Nanobody side chains at the surface of a GNAT family N-acetyltransferase

Our target is a GNAT family N-acetyltransferase, or possibly one domain of it: METHRNESEPLIDVAALSADTRYRLVRFRGHGTEPLDEQEFRAEAGRFFPAIDLDDPEQVHWADHPWEWPAWRPGEA

Our starting binder is a nanobody of 115 residues: QLQLVESGGGLVQAGGSMRLSCAASRNIFPFEMGWHRQAPGKQRELVAKIDEFSAYYADSVKGRFTISRDNTKNTVYLQMNSLKVEDTAVYYCAAYDFRYKEEYWGQGTQVTVSS

A model of the two together, with the target as the first chain:
Amino acid sequence: METHRNESEPLIDVAALSADTRYRLVRFRGHGTEPLDEQEFRAEAGRFFPAIDLDDPEQVHWADHPWEWPAWRPGEA
Amino acid sequence: QLQLVESGGGLVQAGGSMRLSCAASRNIFPFEMGWHRQAPGKQRELVAKIDEFSAYYADSVKGRFTISRDNTKNTVYLQMNSLKVEDTAVYYCAAYDFRYKEEYWGQGTQVTVSS
Repeated sequence: METHRNESEPLIDVAALSADTRYRLVRFRGHGTEPLDEQEFRAEAGRFFPAIDLDDPEQVHWADHPWEWPAWRPGEA
Repeated sequence: QLQLVESGGGLVQAGGSMRLSCAASRNIFPFEMGWHRQAPGKQRELVAKIDEFSAYYADSVKGRFTISRDNTKNTVYLQMNSLKVEDTAVYYCAAYDFRYKEEYWGQGTQVTVSS
């Protein structure tokens, strides 16, 4: 078993969409975890992994709703 | 700003079980939540922590304690089984904000395990 070459382990994990925040929680393999909006996600992913293909499901794993971020709800006002 | 309020502590006999709760004033989804404890005359130590990806346990509690979270109630739990006298401490709920590198702490709840 070639466990060190298991490409099914993504470089980026994005946690499930939550309506209670404007962010998604993102874990960057080897770098840490941050709550990010979409703009920040693209910037940090490119910074940590310059050669990443963000549309490759083996490199970026979305728990649900790929490329969606929570809608901010004015009713909190 | 995040406020944390612990509950569920008290007196229990060795070998018994107890569940602690930590109610947060808002959404805990983006935080790493944890339980720490401090016995008299000792330094505060991490007991368990959890985020949306994983949970961690101190060696002294593995297999006996379980941390869990309920995002719909903004609440984190610590289920403590097979309690020992050395588990006697004030237990604190904590939250870590990954974005701003800030820690938030509850006031603590006393757990006393009698032999």

The site combines target strand residues D13, V14, R24 to R27, T33 and P35 with loop residues A15, A16, S18, D20, T21 and Y23, so nonpolar surface lies close to charged groups. Numbering runs sequentially along each chain, with no antibody scheme. All the structures and binding effects here are computed rather than measured. Each step edits the best design so far, which we call the reference, and is compared with it.

We begin with F29S in CDR1, plus F53W and S54Y in CDR2. The variant scores below the reference. Originally, binder F29 rests against target S18, S54 only grazes target R27, and F53 covers target D13, A15, L25, V26, R27 and T33. The variant cannot be placed reliably, so we cannot say which contacts suffer.

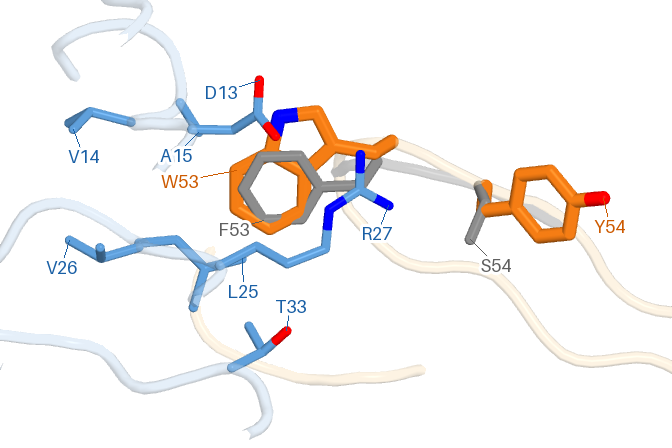
F53W and S54Y are laid onto the earlier pose near target A15, L25 and R27, with old side chains gray, new ones orange and target residues blue. These views use one predicted model apiece and draw its polar contacts as dashes; some don't hold up in repeat predictions, and the text doesn't count them.

Next come N27H, F53L and F98Q, one in each CDR, and the predicted effect is negative. In the reference, binder N27 touches target D20 and binder F98 touches target T33. Removing two aromatic rings may cost packing, but there is no dependable new pose to check this against.

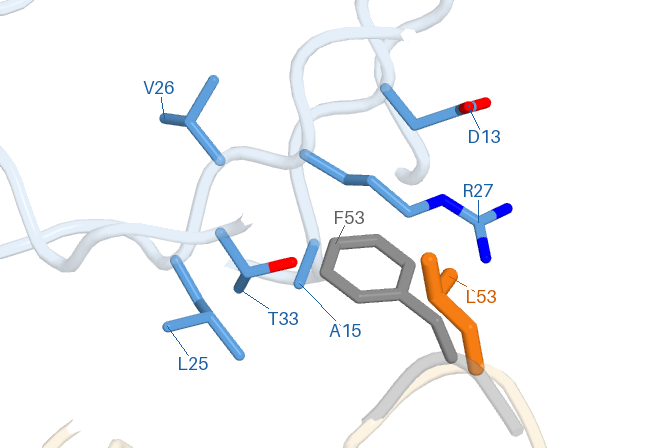
F53L is overlaid on the earlier pose beside target A15, L25 and R27.

Now take F29L, E52Y and F53Y. This combination is predicted to bind worse. Binder E52, in CDR2, originally lies against target L25, and the edits put neighboring tyrosines into that loop. Crowding is conceivable, though the variant's placement is too uncertain to tell.

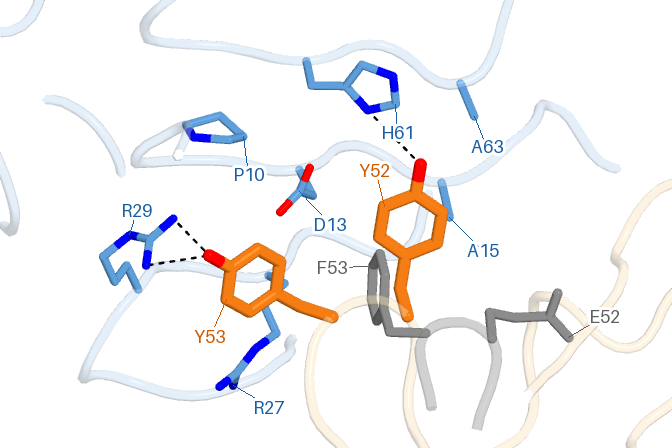
F53Y and E52Y appear with target D13, A15, R27 and H61.

The following step combines N27E, F98E and R99K, and is computed to be unfavorable. Binder R99, in CDR3, lies along target Y23 and P35, hydrogen bonds to the P35 backbone and forms a salt bridge with target E40. The new geometry is unresolved, although an acid at binder position 27 could be repelled by target D20. The starting design remains the reference.

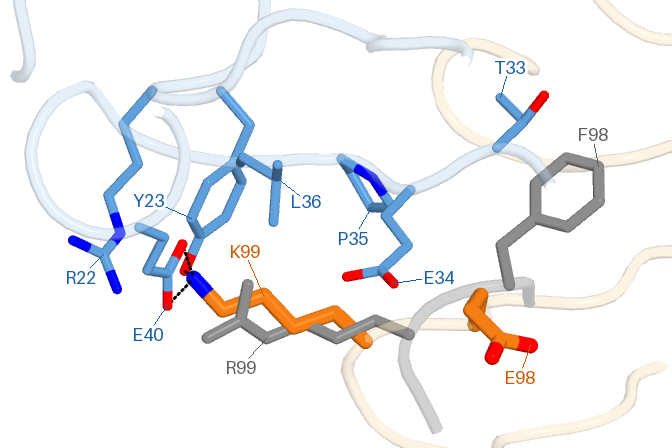
R99K and F98E are shown with target Y23, T33, P35 and E40.

Consider P30I on its own, in CDR1. It scores far above the reference and is carried forward. The proline has no lasting contact with the target, whereas isoleucine reaches target T21 and P35. A branched hydrocarbon suits the threonine methyl group and the proline ring. Replacing the binder's proline also frees its backbone, so part of the gain may come from how the loop settles.

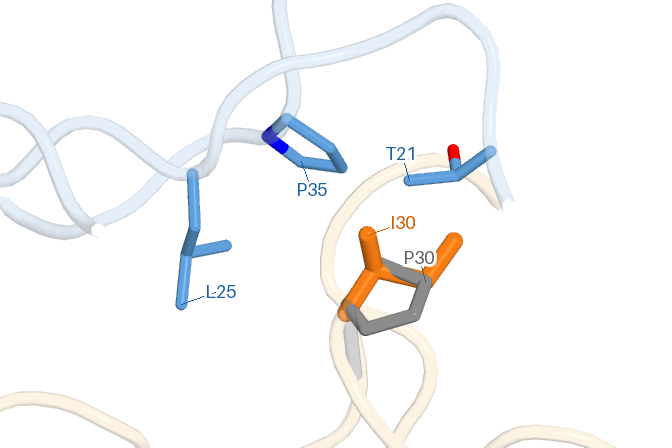
P30I is shown beside target T21, L25 and P35.

On that background come F29Y, S54D and R99K. Together they are expected to enhance affinity, and all three are kept. Binder F29 by now touches target A15, A16 and S18. Tyrosine lies against target A15, S18, T21, R24 and L25, and hydrogen bonds to the backbone of A16 and L25. Binder D54 turns a glancing contact with target R27 into a salt bridge.

Meanwhile, binder K99 retains arginine's packing and its bridge to target E40, but gives up hydrogen bonds to target Y23 and P35, and binder F53 loses target T33. The gains at positions 29 and 54 plausibly outweigh these losses, though this step cannot divide the credit.

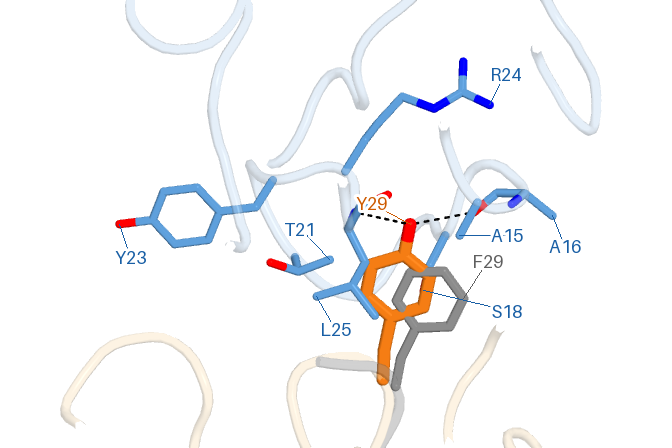
F29Y is shown among target A15, A16, S18, T21, R24 and L25.

We turn to K101Y in CDR3, whose predicted effect is negative. Neither lysine nor tyrosine holds a consistent contact with the target, so the contacts do not explain the result.

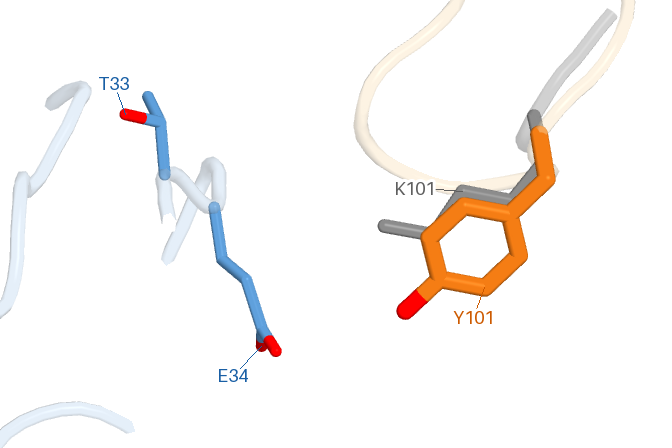
K101Y is drawn with target T33 and E34.

With F53W, F98Q and K99D, the nanobody is predicted to bind far worse. No trustworthy pose emerges, but we know what is replaced: the broadly packed F53, the F98 ring against target L25 and T33, and the lysine paired with target E40. Aspartate could turn that last attraction into repulsion, although any of the edits may contribute.

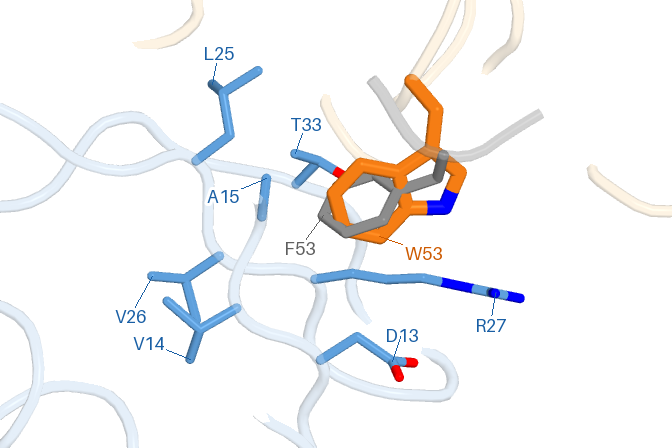
F53W appears with target D13, V14, A15, L25 and R27.

What about Y29M alone? It scores below the reference. Methionine keeps only the contact with target S18, losing tyrosine's wider packing and its hydrogen bonds to the target backbone. Binder F53 regains target T33, evidently without compensating. A flexible nonpolar chain seems a poor substitute for a rigid ring carrying a hydroxyl.

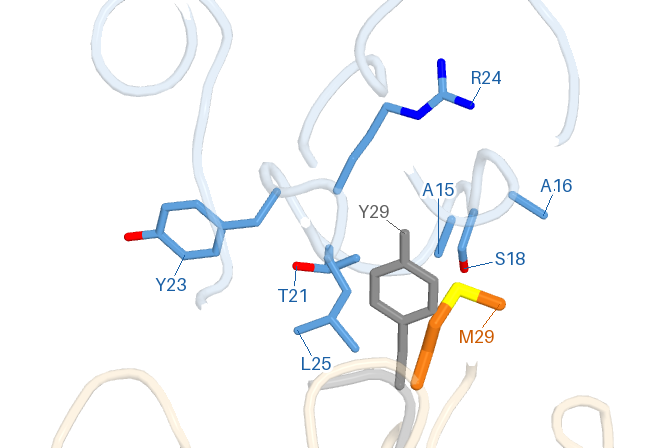
Y29M is shown with target A16, S18, T21 and L25.

At the same position, Y29E is computed to be strongly unfavorable. Glutamate touches only target L25, and the nanobody shifts on the target. Binder D51 gains a salt bridge with target R27, but binder N27, I30 and E52 lose their packing against target D20, P35 and A15, respectively. The tyrosine may therefore help position the whole interface, a job that a charged chain does poorly here.

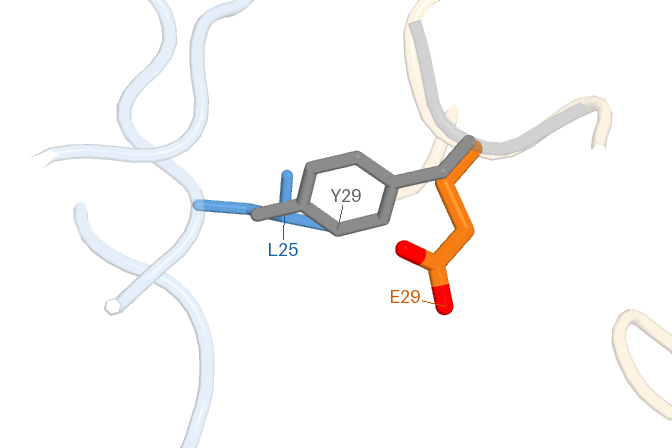
Y29E is shown near target L25, with the old binder laid onto the new pose.

Our next step brings N27V, E52W and K99F, which are expected to reduce affinity sharply. Valine lacks the amide of binder N27, a residue that hydrogen bonds to the backbone of target D20, and phenylalanine cannot form lysine's salt bridge. Tryptophan adds considerable bulk near target A15 and L25. These remain possible causes, since the variant has no reliable placement.

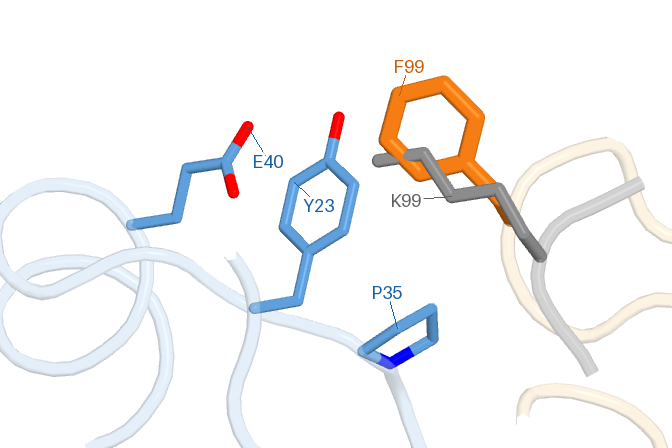
K99F is drawn with target Y23, P35 and E40.

Then we have F98N in CDR3, and the predicted effect is large and negative. Asparagine trades the ring's packing against target L25 and T33 for a hydrogen bond to the T33 backbone. Binder K99 and Y100 also gain hydrogen bonds, to target P35 and Y23, and binder F53 regains T33. The design falls despite these additions, which suggests that covering this nonpolar surface matters more than adding polar contacts.

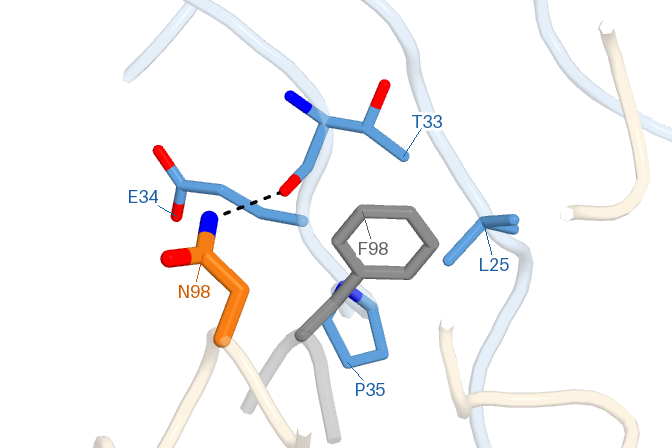
F98N appears beside target L25, T33 and P35.

Now consider I30L, E52M and F98Y. The variant is predicted to bind better and becomes the reference. Where binder I30 now touches only target P35, leucine also reaches target Y23. Methionine keeps glutamate's contacts with target A15 and L25, probably with less cost for shedding water, since it is uncharged. Binder Y98 preserves the ring against target L25 and T33 and extends to P35. Each edit is chemically plausible, but none is tested alone.

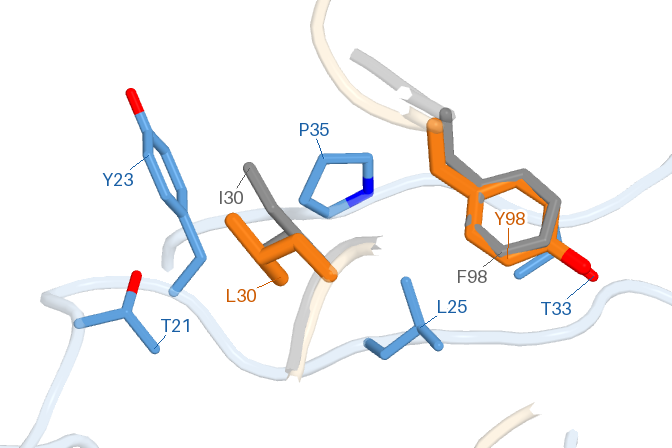
F98Y and I30L are shown with target Y23, L25, T33 and P35.

From there, Y29F, M52F and K99R give a design that scores far below the reference. Binder F29 touches just target A16 and S18, without the backbone hydrogen bonds. F52 keeps target A15 but leaves L25 for A16 and A63. R99 gains a salt bridge to target E40 and a hydrogen bond to the backbone of target P35, yet also approaches the like charge of target R22. The result agrees with the other replacements of Y29, although the missing hydroxyl cannot take all the blame.

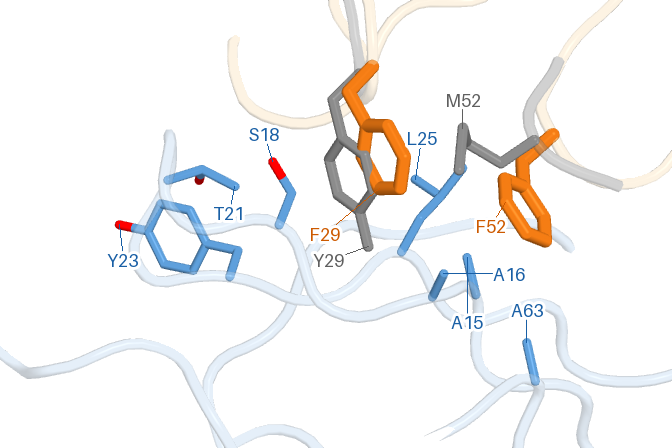
Y29F and M52F appear with target A15, A16, S18, L25 and A63.

E103D shortens an acidic side chain in CDR3, and predicted binding is essentially unchanged. Neither residue engages the target steadily. Binder L30 picks up target L25 with no evident benefit, and the reference keeps E103.

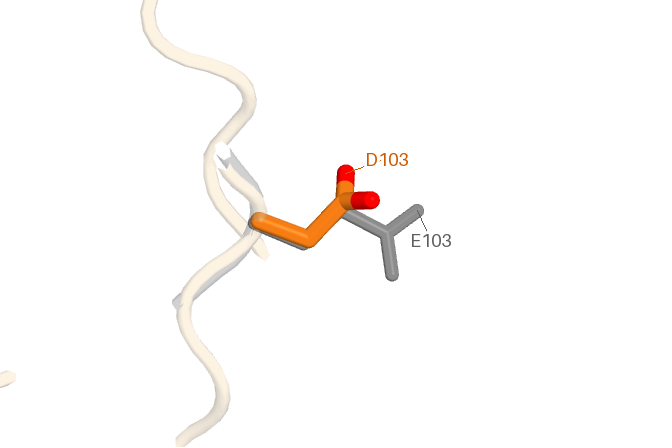
E103D is shown with no target residue near enough to draw.

Back in CDR2, F53R is computed to be highly unfavorable. Phenylalanine spans target D13 to A15, L25 to R27, and T33. Arginine instead forms a salt bridge with target D13 and a hydrogen bond with target H61, while sitting close to the positive target R27. Binder Y29 also loses its packing against target L25, and new contacts from binder L30, D51 and M52 do not make up the difference. Broad nonpolar packing appears to be worth more here than a charge pair.

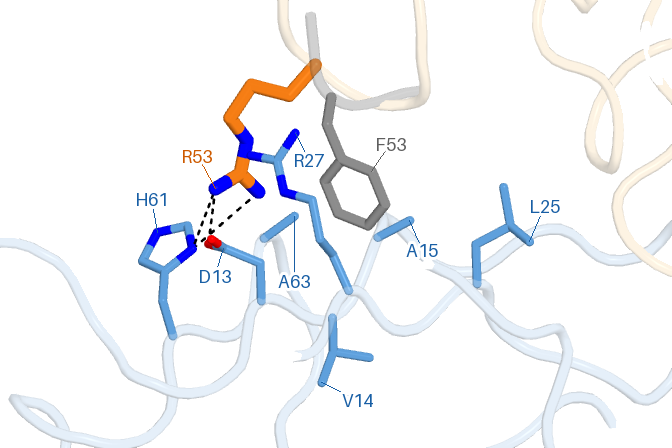
F53R is drawn among target D13, L25, R27 and H61.

Take L30F with D54Y and Y56W. This set is expected to reduce affinity. Binder F30 adds target T21 and L25 to leucine's contacts, Y54 replaces the salt bridge to target R27 with simple packing, and CDR2 position 56 makes no stable contact either way. Elsewhere, binder N27 and Y29 lose packing against target D20 and T21, and K99 loses its hydrogen bond to target Y23. The missing charge pair or displacement by larger rings could be responsible.

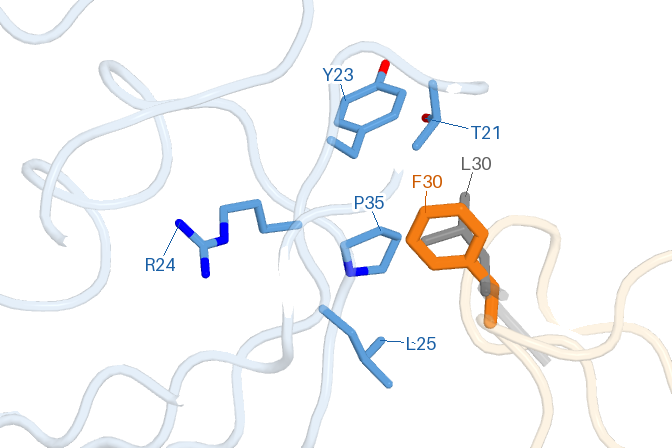
L30F is shown with target T21, Y23, L25 and P35.

The best design overall carries F29Y, P30L, E52M, S54D, F98Y and R99K. It scores far above the start, and its interface is predicted with moderate confidence.

Here is its sequence: QLQLVESGGGLVQAGGSMRLSCAASRNIYLFEMGWHRQAPGKQRELVAKIDMFDAYYADSVKGRFTISRDNTKNTVYLQMNSLKVEDTAVYYCAAYDYKYKEEYWGQGTQVTVSS

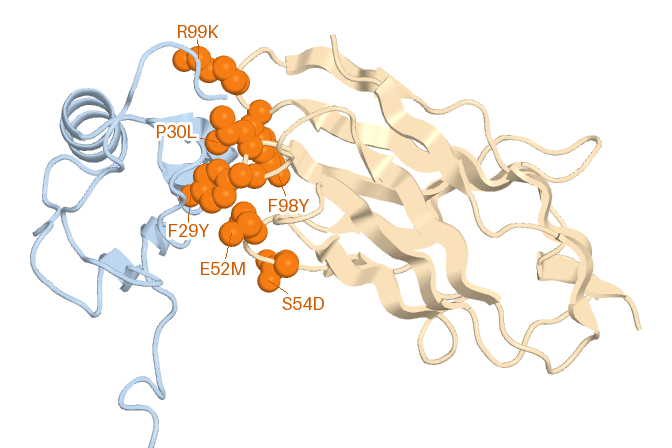
The whole complex shows the target in pale blue and the binder in pale orange, with side chains that differ from the start as orange spheres.

So what does this target want? The predictions favor an aromatic residue in each CDR, and single edits support all three positions. Binder position 29 prefers tyrosine, which combines packing with hydrogen bonds to the backbone of target A16 and L25. Position 53 prefers phenylalanine across the strands, and position 98 a ring over target L25 and T33. An aliphatic residue at binder position 30, isoleucine or leucine, covers target P35.

With less certainty, because the evidence comes from combined edits, the predictions favor binder M52 against target A15 and L25, D54 opposite target R27, K99 along target Y23 and P35, and N27 beside target D20. They argue against proline at position 30, against giving up Y29, and against exchanging the central rings for polar or charged side chains, even when the exchange brings a new hydrogen bond or salt bridge.